Interviewer: The target is a DNA-binding helix-turn-helix protein from Bifidobacterium: MTFQESLSKAIELQRVRLGVSVAEFAERLGITRQYYYELRQNKTLWKIDDLGKIAEALELESVWTLLDMAKHESGLVQNLAV

The starting minibinder is: SSEELDRFVVDLAREIARDAIENGLSAKQVRDLIEFIEDLIKLYRERRGEEEEEEEGEEEEEELELVVAILEKYARAIEERAREVEEEEEQ

This is the structural model for those sequences.
Amino acid sequence: MTFQESLSKAIELQRVRLGVSVAEFAERLGITRQYYYELRQNKTLWKIDDLGKIAEALELESVWTLLDMAKHESGLVQNLAV
Amino acid sequence: SSEELDRFVVDLAREIARDAIENGLSAKQVRDLIEFIEDLIKLYRERRGEEEEEEEGEEEEEELELVVAILEKYARAIEERAREVEEEEEQ
């Protein structure tokens, strides 16, 4: 599983955990649902510039929290000191 | 700690590079990942600047630049091989 796939998995898990629909999530990001599906399927690459807005939409403390969550999905265990 | 962040960023960049090579990604895909890593490095520098730890992390930045250089060489090799195959088919 590539890191881009791990990002998609982490983002979806957190969205579901929050109970936020795809429609609402896409609205929080200012994108269409179709573009979100392309990102989720890794047809389009998640960009670092976008991850800040994604972390905010997922109610996370920072983009670093999101990156750490994605790394855990890849099977690596990391702890970021805050 | 900044030491944990430094290790995390280097480990992540190396993981991305390893995945690209092991999965046989196309040159375009590799170049897209180079851009991702370059943006990750910018984000890392910003975090360190905010924490006033710029002198700490010089070794990590050198390691990150090496990862980018390796991927750039890899992408170029893929592109060059594609051109060589085309030339052979025209014979």
């Amino acid at each position: 599983m590539t890191f881009q796939e791990s990002l998609s998995k982490a983002i979806e898990l957190q969205r579901v955990r929050l109970g936020v629909s795809v429609a609402e999530f896409a609205e929080r990001l200012g994108i269409t649902r179709q573009y979100y599906y392309e990102l989720r399927q890794n047809k389009t690459l998640w960009k670092i510039d976008d991850l800040g807005k994604i972390a905010e939409a997922l109610e996370l403390e920072s983009v670093w929290t999101l990156l750490d969550m994605a790394k855990h999905e890849s099977g690596l265990v990391q702890n970021l000191a805050v | 700690s900044s030491e944990e962040l430094d290790r995390f960023v280097v480990d992540l960049a190396r993981e991305i590079a390893r995945d690209a090579i092991e999965n046989g990604l196309s040159a375009k895909q590799v170049r897209d990942l180079i851009e991702f890593i370059e943006d990750l490095i910018k984000l890392y520098r910003e975090r360190r600047g905010e924490e006033e730890e710029e002198e700490e992390g010089e070794e990590e930045e050198e390691e990150l630049e090496l990862v980018v250089a390796i991927l750039e060489k890899y992408a170029r090799a893929i592109e060059e091989r594609a051109r060589e195959v085309e030339e052979e088919e025209e014979q």

Designer: Every structure and outcome here is computed, with nothing measured in a lab.

Interviewer: Is binding impaired by mutating the binder's glutamate 4 to valine, leucine 12 to phenylalanine, phenylalanine 36 to tyrosine and aspartate 39 to glutamate?

Designer: Yes, severely, the prediction says. Phe36, on the binder's second helix, sits against target Phe3, Leu7, Trp46 and Ile48. A hydroxyl may suit that greasy patch poorly, but this candidate has no reliable pose, and any of its mutations could be responsible.

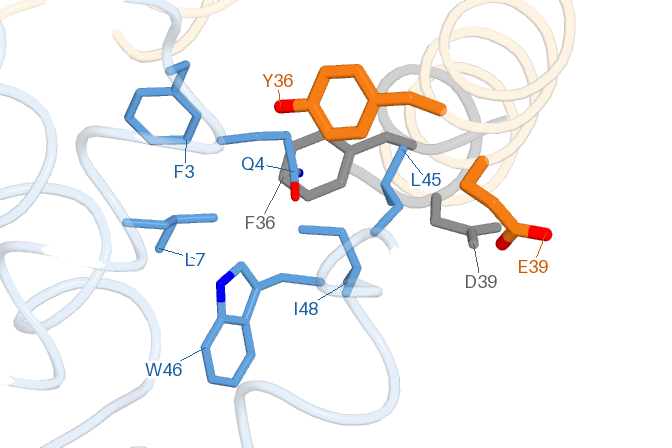
Phenylalanine 36 to tyrosine and aspartate 39 to glutamate, overlaid on the earlier pose near target Phe3, Trp46 and Ile48, with old side chains gray, new ones orange and target residues blue. Dashes in these pictures mark polar contacts in a single prediction; the discussion ignores those that don't recur across predictions.

Interviewer: Are serine 1 to methionine, glutamate 4 to glutamine, aspartate 11 to glutamate and leucine 40 to tryptophan an upgrade?

Designer: No, a large predicted downgrade, with no convincing complex. Leu40 nestles against target Ile48 and Trp64, where tryptophan may be too bulky, though it isn't tested alone.

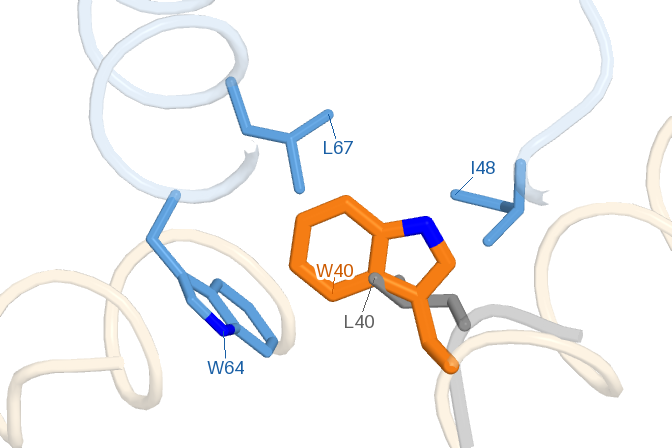
Leucine 40 to tryptophan, overlaid on the earlier pose beside target Ile48, Trp64 and Leu67.

Interviewer: Say we put in glutamate 4 to leucine, glutamate 15 to leucine, phenylalanine 36 to leucine and arginine 47 to tyrosine. Gain, loss or no change?

Designer: A heavy predicted loss, leaving the placement uncertain. This removes both the Phe36 ring and Glu15's salt bridge to target Lys71, so the blame can't be assigned.

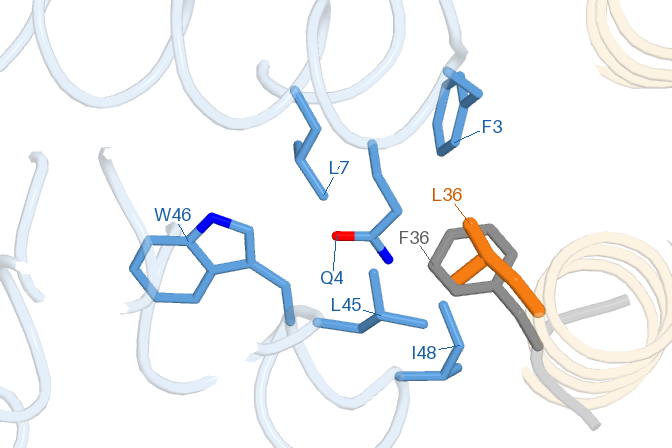
Phenylalanine 36 to leucine, with target Phe3, Leu7, Trp46 and Ile48.

Interviewer: What would you expect from phenylalanine 36 to methionine alone?

Designer: Expect much weaker binding. This mutation is enough to leave the pose unresolved. Methionine is hydrophobic too, so the patch around target Trp46 probably needs the ring's flat, rigid shape.

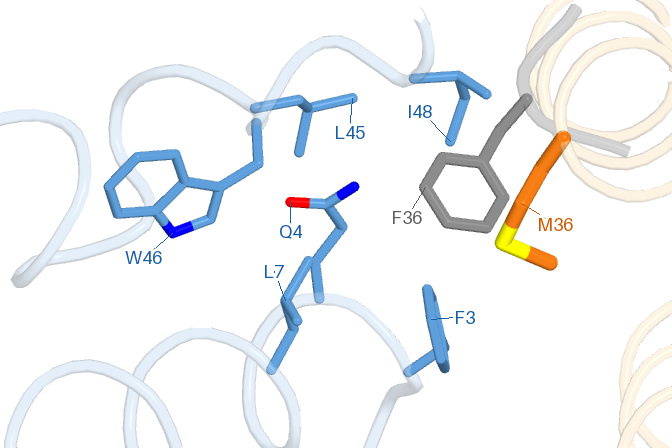
Phenylalanine 36 to methionine, with target Phe3, Leu7, Trp46 and Ile48.

Interviewer: Verdict on glutamate 4 to glycine, phenylalanine 8 to tyrosine, leucine 40 to valine and arginine 47 to lysine?

Designer: Highly detrimental in the model, with no dependable pose. Phe8, Leu40 and Arg47 all lean on target Trp64, so reshaping them together may undo that packing.

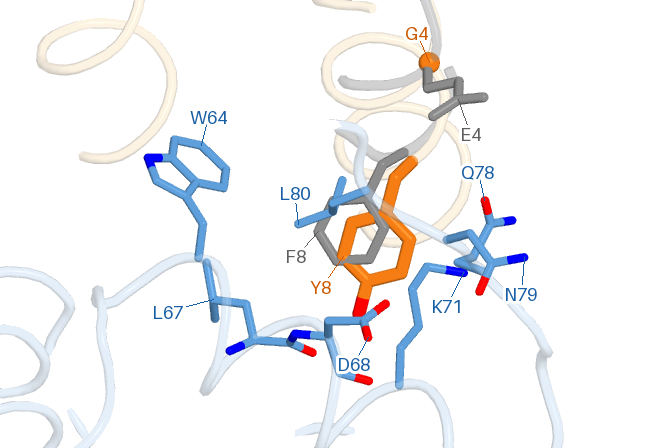
Phenylalanine 8 to tyrosine and glutamate 4 to glycine, overlaid on the earlier pose near target Trp64, Leu67, Asp68 and Lys71.

Interviewer: Does glutamate 15 to asparagine impair binding?

Designer: Yes, it's predicted to. From the first helix, Glu15 forms that salt bridge with target Lys71 and a hydrogen bond with Ser74. The shorter, neutral asparagine loses both and only grazes target Leu76.

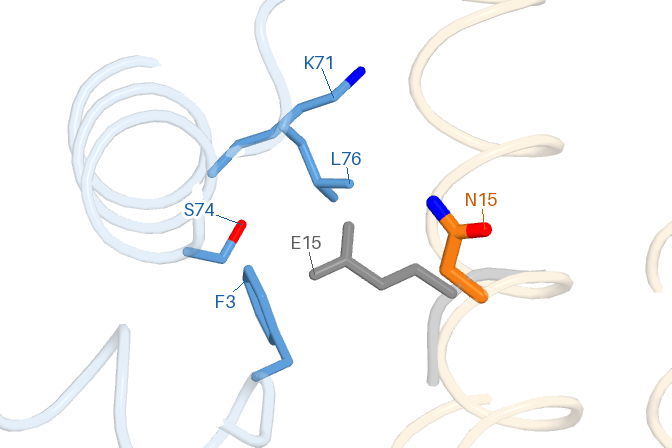
Glutamate 15 to asparagine, with target Phe3, Lys71, Ser74 and Leu76.

Interviewer: Do leucine 5 to asparagine, aspartate 11 to glutamate, aspartate 19 to serine and arginine 47 to tyrosine improve on the working design?

Designer: No, they're a predicted downgrade. Glu11 gains a salt bridge to target Lys71, Ser19 hydrogen-bonds to the target's Met1 backbone, and Tyr47 stays on target Trp64. But Asn5 gives up leucine's contact with that tryptophan, which may outweigh the polar gains.

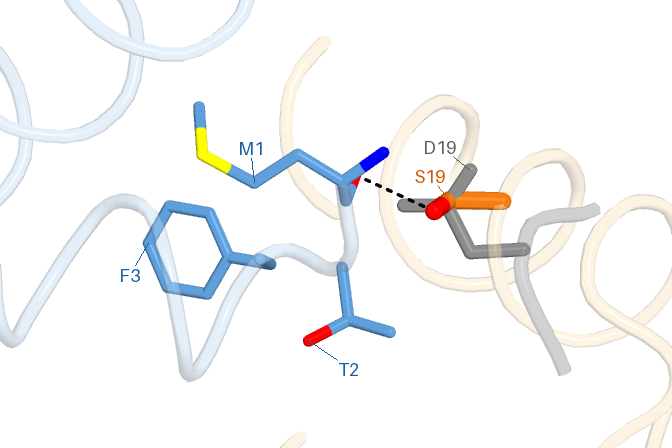
Aspartate 19 to serine, with target Met1, Thr2 and Phe3.

Interviewer: Say we change isoleucine 16 to leucine. Gain or loss?

Designer: A predicted gain, and it becomes the working design. Both side chains touch target Phe3, which now meets binder Glu15 and loses contact with binder Phe36. Leucine's different branching may fit the ring better, though the contacts don't settle it.

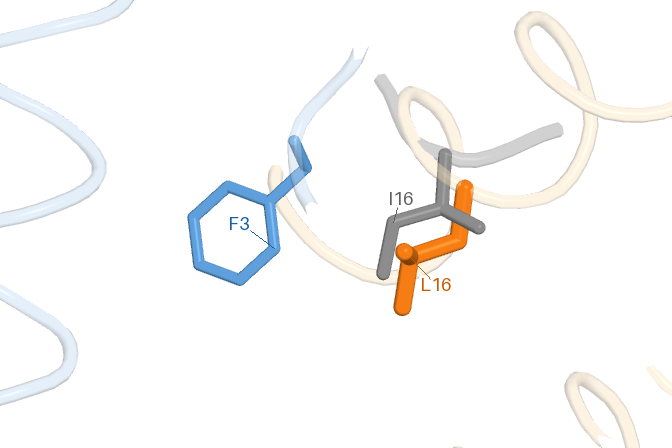
Isoleucine 16 to leucine, with target Phe3.

Interviewer: What should we expect from phenylalanine 8 to isoleucine, glutamate 15 to threonine, glutamine 29 to arginine and leucine 43 to threonine?

Designer: Expect far weaker binding, with no trustworthy pose. Phe8 and Leu43 both cover target Trp64, and Leu43 also reaches target Val63. Smaller, beta-branched replacements may cover that surface poorly, but none is isolated.

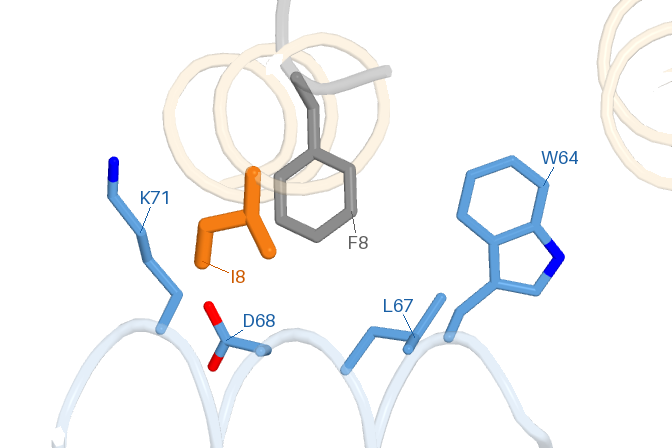
Phenylalanine 8 to isoleucine, with target Trp64, Leu67, Asp68 and Lys71.

Interviewer: Your verdict on phenylalanine 8 to leucine?

Designer: Detrimental, as modelled. Leucine keeps target Asp68 and Lys71 but loses Trp64, Leu67 and a backbone hydrogen bond to Lys71. Binder Leu12 and Tyr44 pick up target Leu67 and Trp64 respectively, apparently without making up the difference.

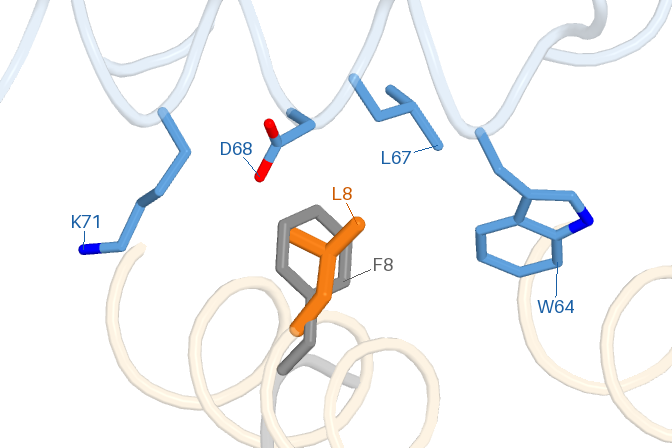
Phenylalanine 8 to leucine, with target Trp64, Leu67, Asp68 and Lys71.

Interviewer: Is binding impaired by glutamate 4 to glutamine, leucine 33 to threonine, phenylalanine 36 to arginine and arginine 47 to lysine?

Designer: Yes, drastically in the prediction, and no clear pose emerges. Leu33 had rested on target Leu45, and Arg36 would bring charge into a hydrophobic patch. Either could contribute.

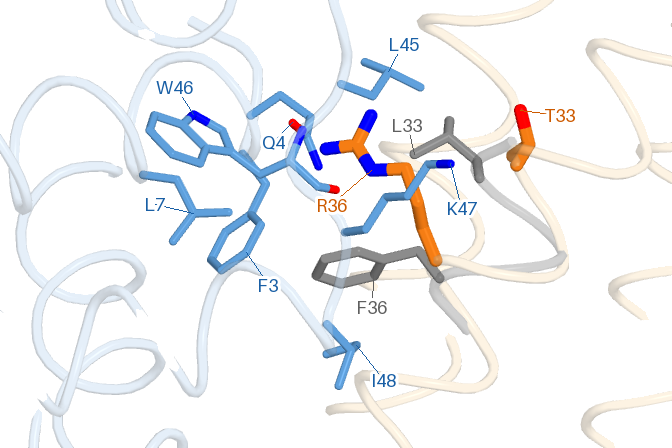
Phenylalanine 36 to arginine and leucine 33 to threonine, overlaid on the earlier pose near target Leu7, Leu45, Trp46 and Ile48.

Interviewer: Is leucine 16 to tyrosine an upgrade?

Designer: No, it's a steep predicted downgrade, without a credible complex. The space where Leu16 meets target Phe3 probably can't take a larger ring with a polar tip.

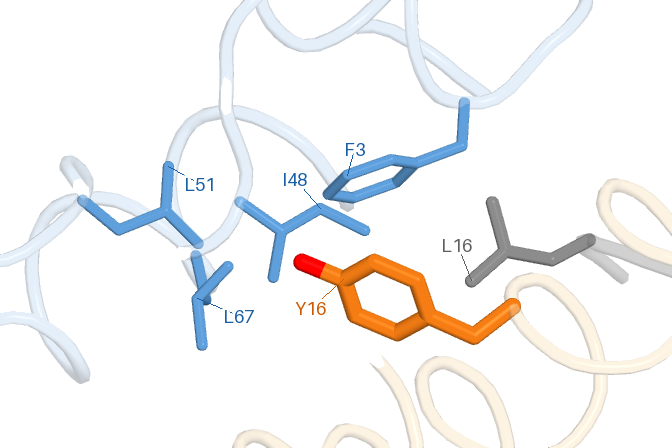
Leucine 16 to tyrosine, with target Phe3, Ile48, Leu51 and Leu67.

Interviewer: Say we combine phenylalanine 8 to leucine, leucine 12 to isoleucine, glutamate 15 to methionine and arginine 18 to lysine. Gain or loss?

Designer: A predicted gain, and all are carried forward. Leu8 now reaches target Leu67, as does Ile12, which keeps target Phe3. Met15 lies against target Phe3 and Lys71, while Lys18 only brushes target Gln78. Binder Asp11 forms a salt bridge with Lys71, and binder Phe36 regains Phe3. Leucine 8 hurt alone, so its value seems to depend on the accompanying mutations.

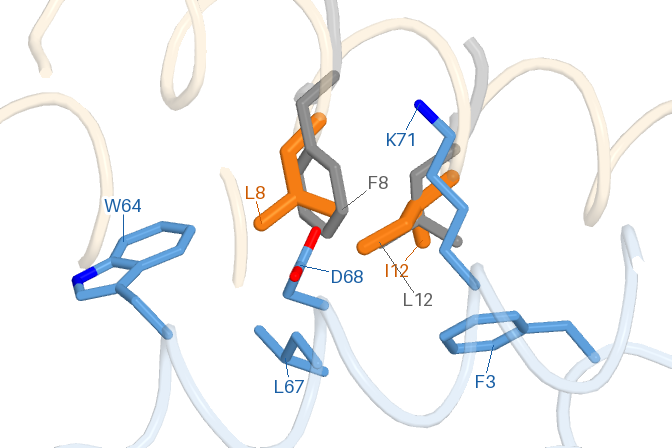
Phenylalanine 8 to leucine and leucine 12 to isoleucine, with target Phe3, Trp64, Leu67, Asp68 and Lys71.

Interviewer: What would you expect from valine 30 to isoleucine, glutamate 35 to threonine, isoleucine 37 to leucine and glutamate 51 to isoleucine?

Designer: Expect stronger binding, probably, and these join the working design. Three lie on the second helix and the last in a loop. None touches the target steadily before or after, so contacts don't explain the gain.

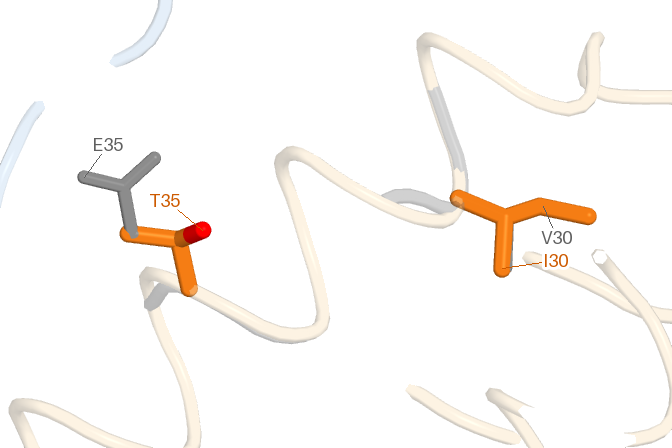
Valine 30 to isoleucine and glutamate 35 to threonine, with no target residue close enough to draw.

Interviewer: Verdict on isoleucine 70 to alanine?

Designer: Neutral in the prediction, so isoleucine stays. Neither side chain at this third-helix position makes lasting contact with the target.

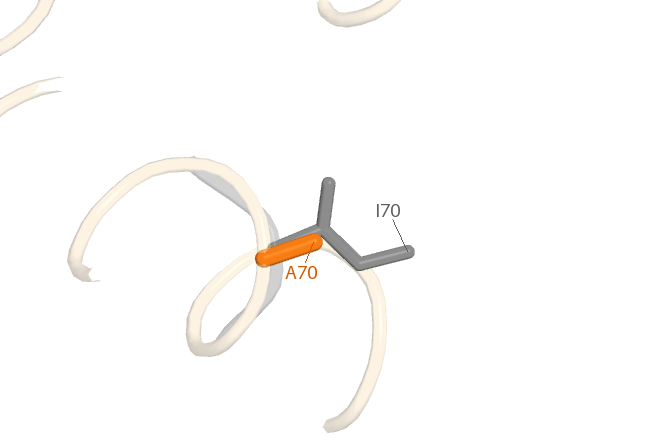
Isoleucine 70 to alanine, with no target residue close enough to draw.

Interviewer: Do aspartate 11 to asparagine, aspartate 19 to glutamate, aspartate 32 to tryptophan and leucine 40 to isoleucine impair binding?

Designer: Yes, greatly, according to the model, which finds no firm pose. Asn11 lacks the charge for target Lys71, and Glu19 may disturb a hydrogen bond to the target's Phe3 backbone. Trp32 adds bulk near target Leu45, and Ile40 reshapes the contact with target Ile48 and Trp64. Their effects can't be separated.

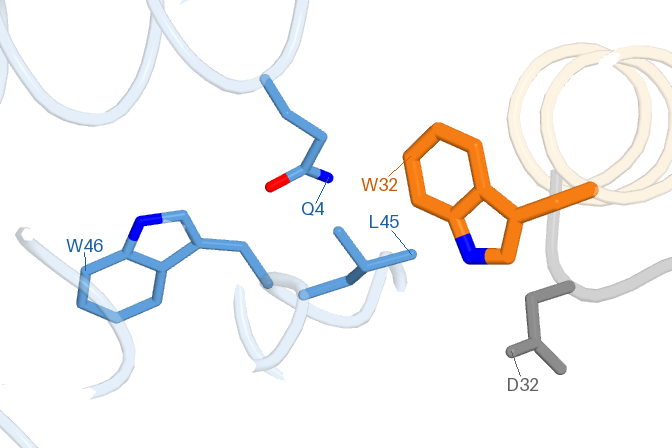
Aspartate 32 to tryptophan, with target Gln4, Leu45 and Trp46.

Interviewer: Which design comes out best?

Designer: This one, predicted to bind far better than the start, with a confidently modelled interface: SSEELDRLVVDIARMLAKDAIENGLSAKQIRDLITFLEDLIKLYRERRGEIEEEEEGEEEEEELELVVAILEKYARAIEERAREVEEEEEQ

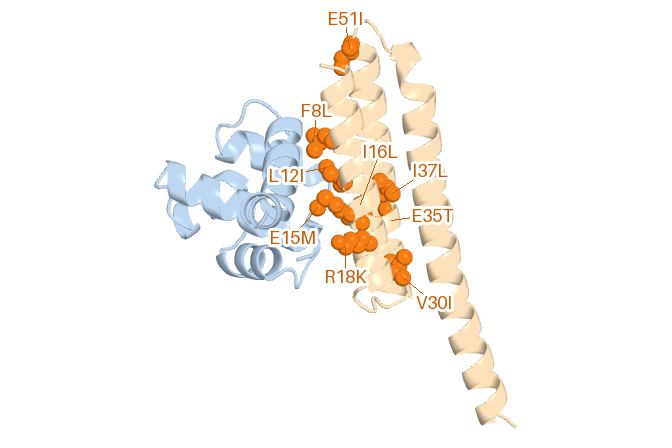
The final complex, with the target pale blue, the binder pale orange and side chains that differ from the start as orange spheres.

Interviewer: What does this target want from a binder?

Designer: The predictions favor hydrophobic coverage from two helices. Phe36 fills the patch around target Leu7, Trp46 and Ile48. Leu5, Val9, Leu40, Leu43 and Arg47 surround target Trp64. Medium-sized nonpolar side chains, Ile12, Met15 and Leu16, meet target Phe3, while Leu8 shares target Leu67 with Ile12. At the edges, Asp11 pairs with target Lys71 and Asp19 hydrogen-bonds to the target's backbone.

They disfavor methionine at binder position 36, tyrosine at 16, asparagine at 15, and shrinking position 8 to leucine on its own. Every candidate that replaces Phe36 or Leu40 fares much worse, although Leu40 only changes alongside other residues. The safest course the predictions suggest is to keep both and make modest nonpolar changes around target Phe3.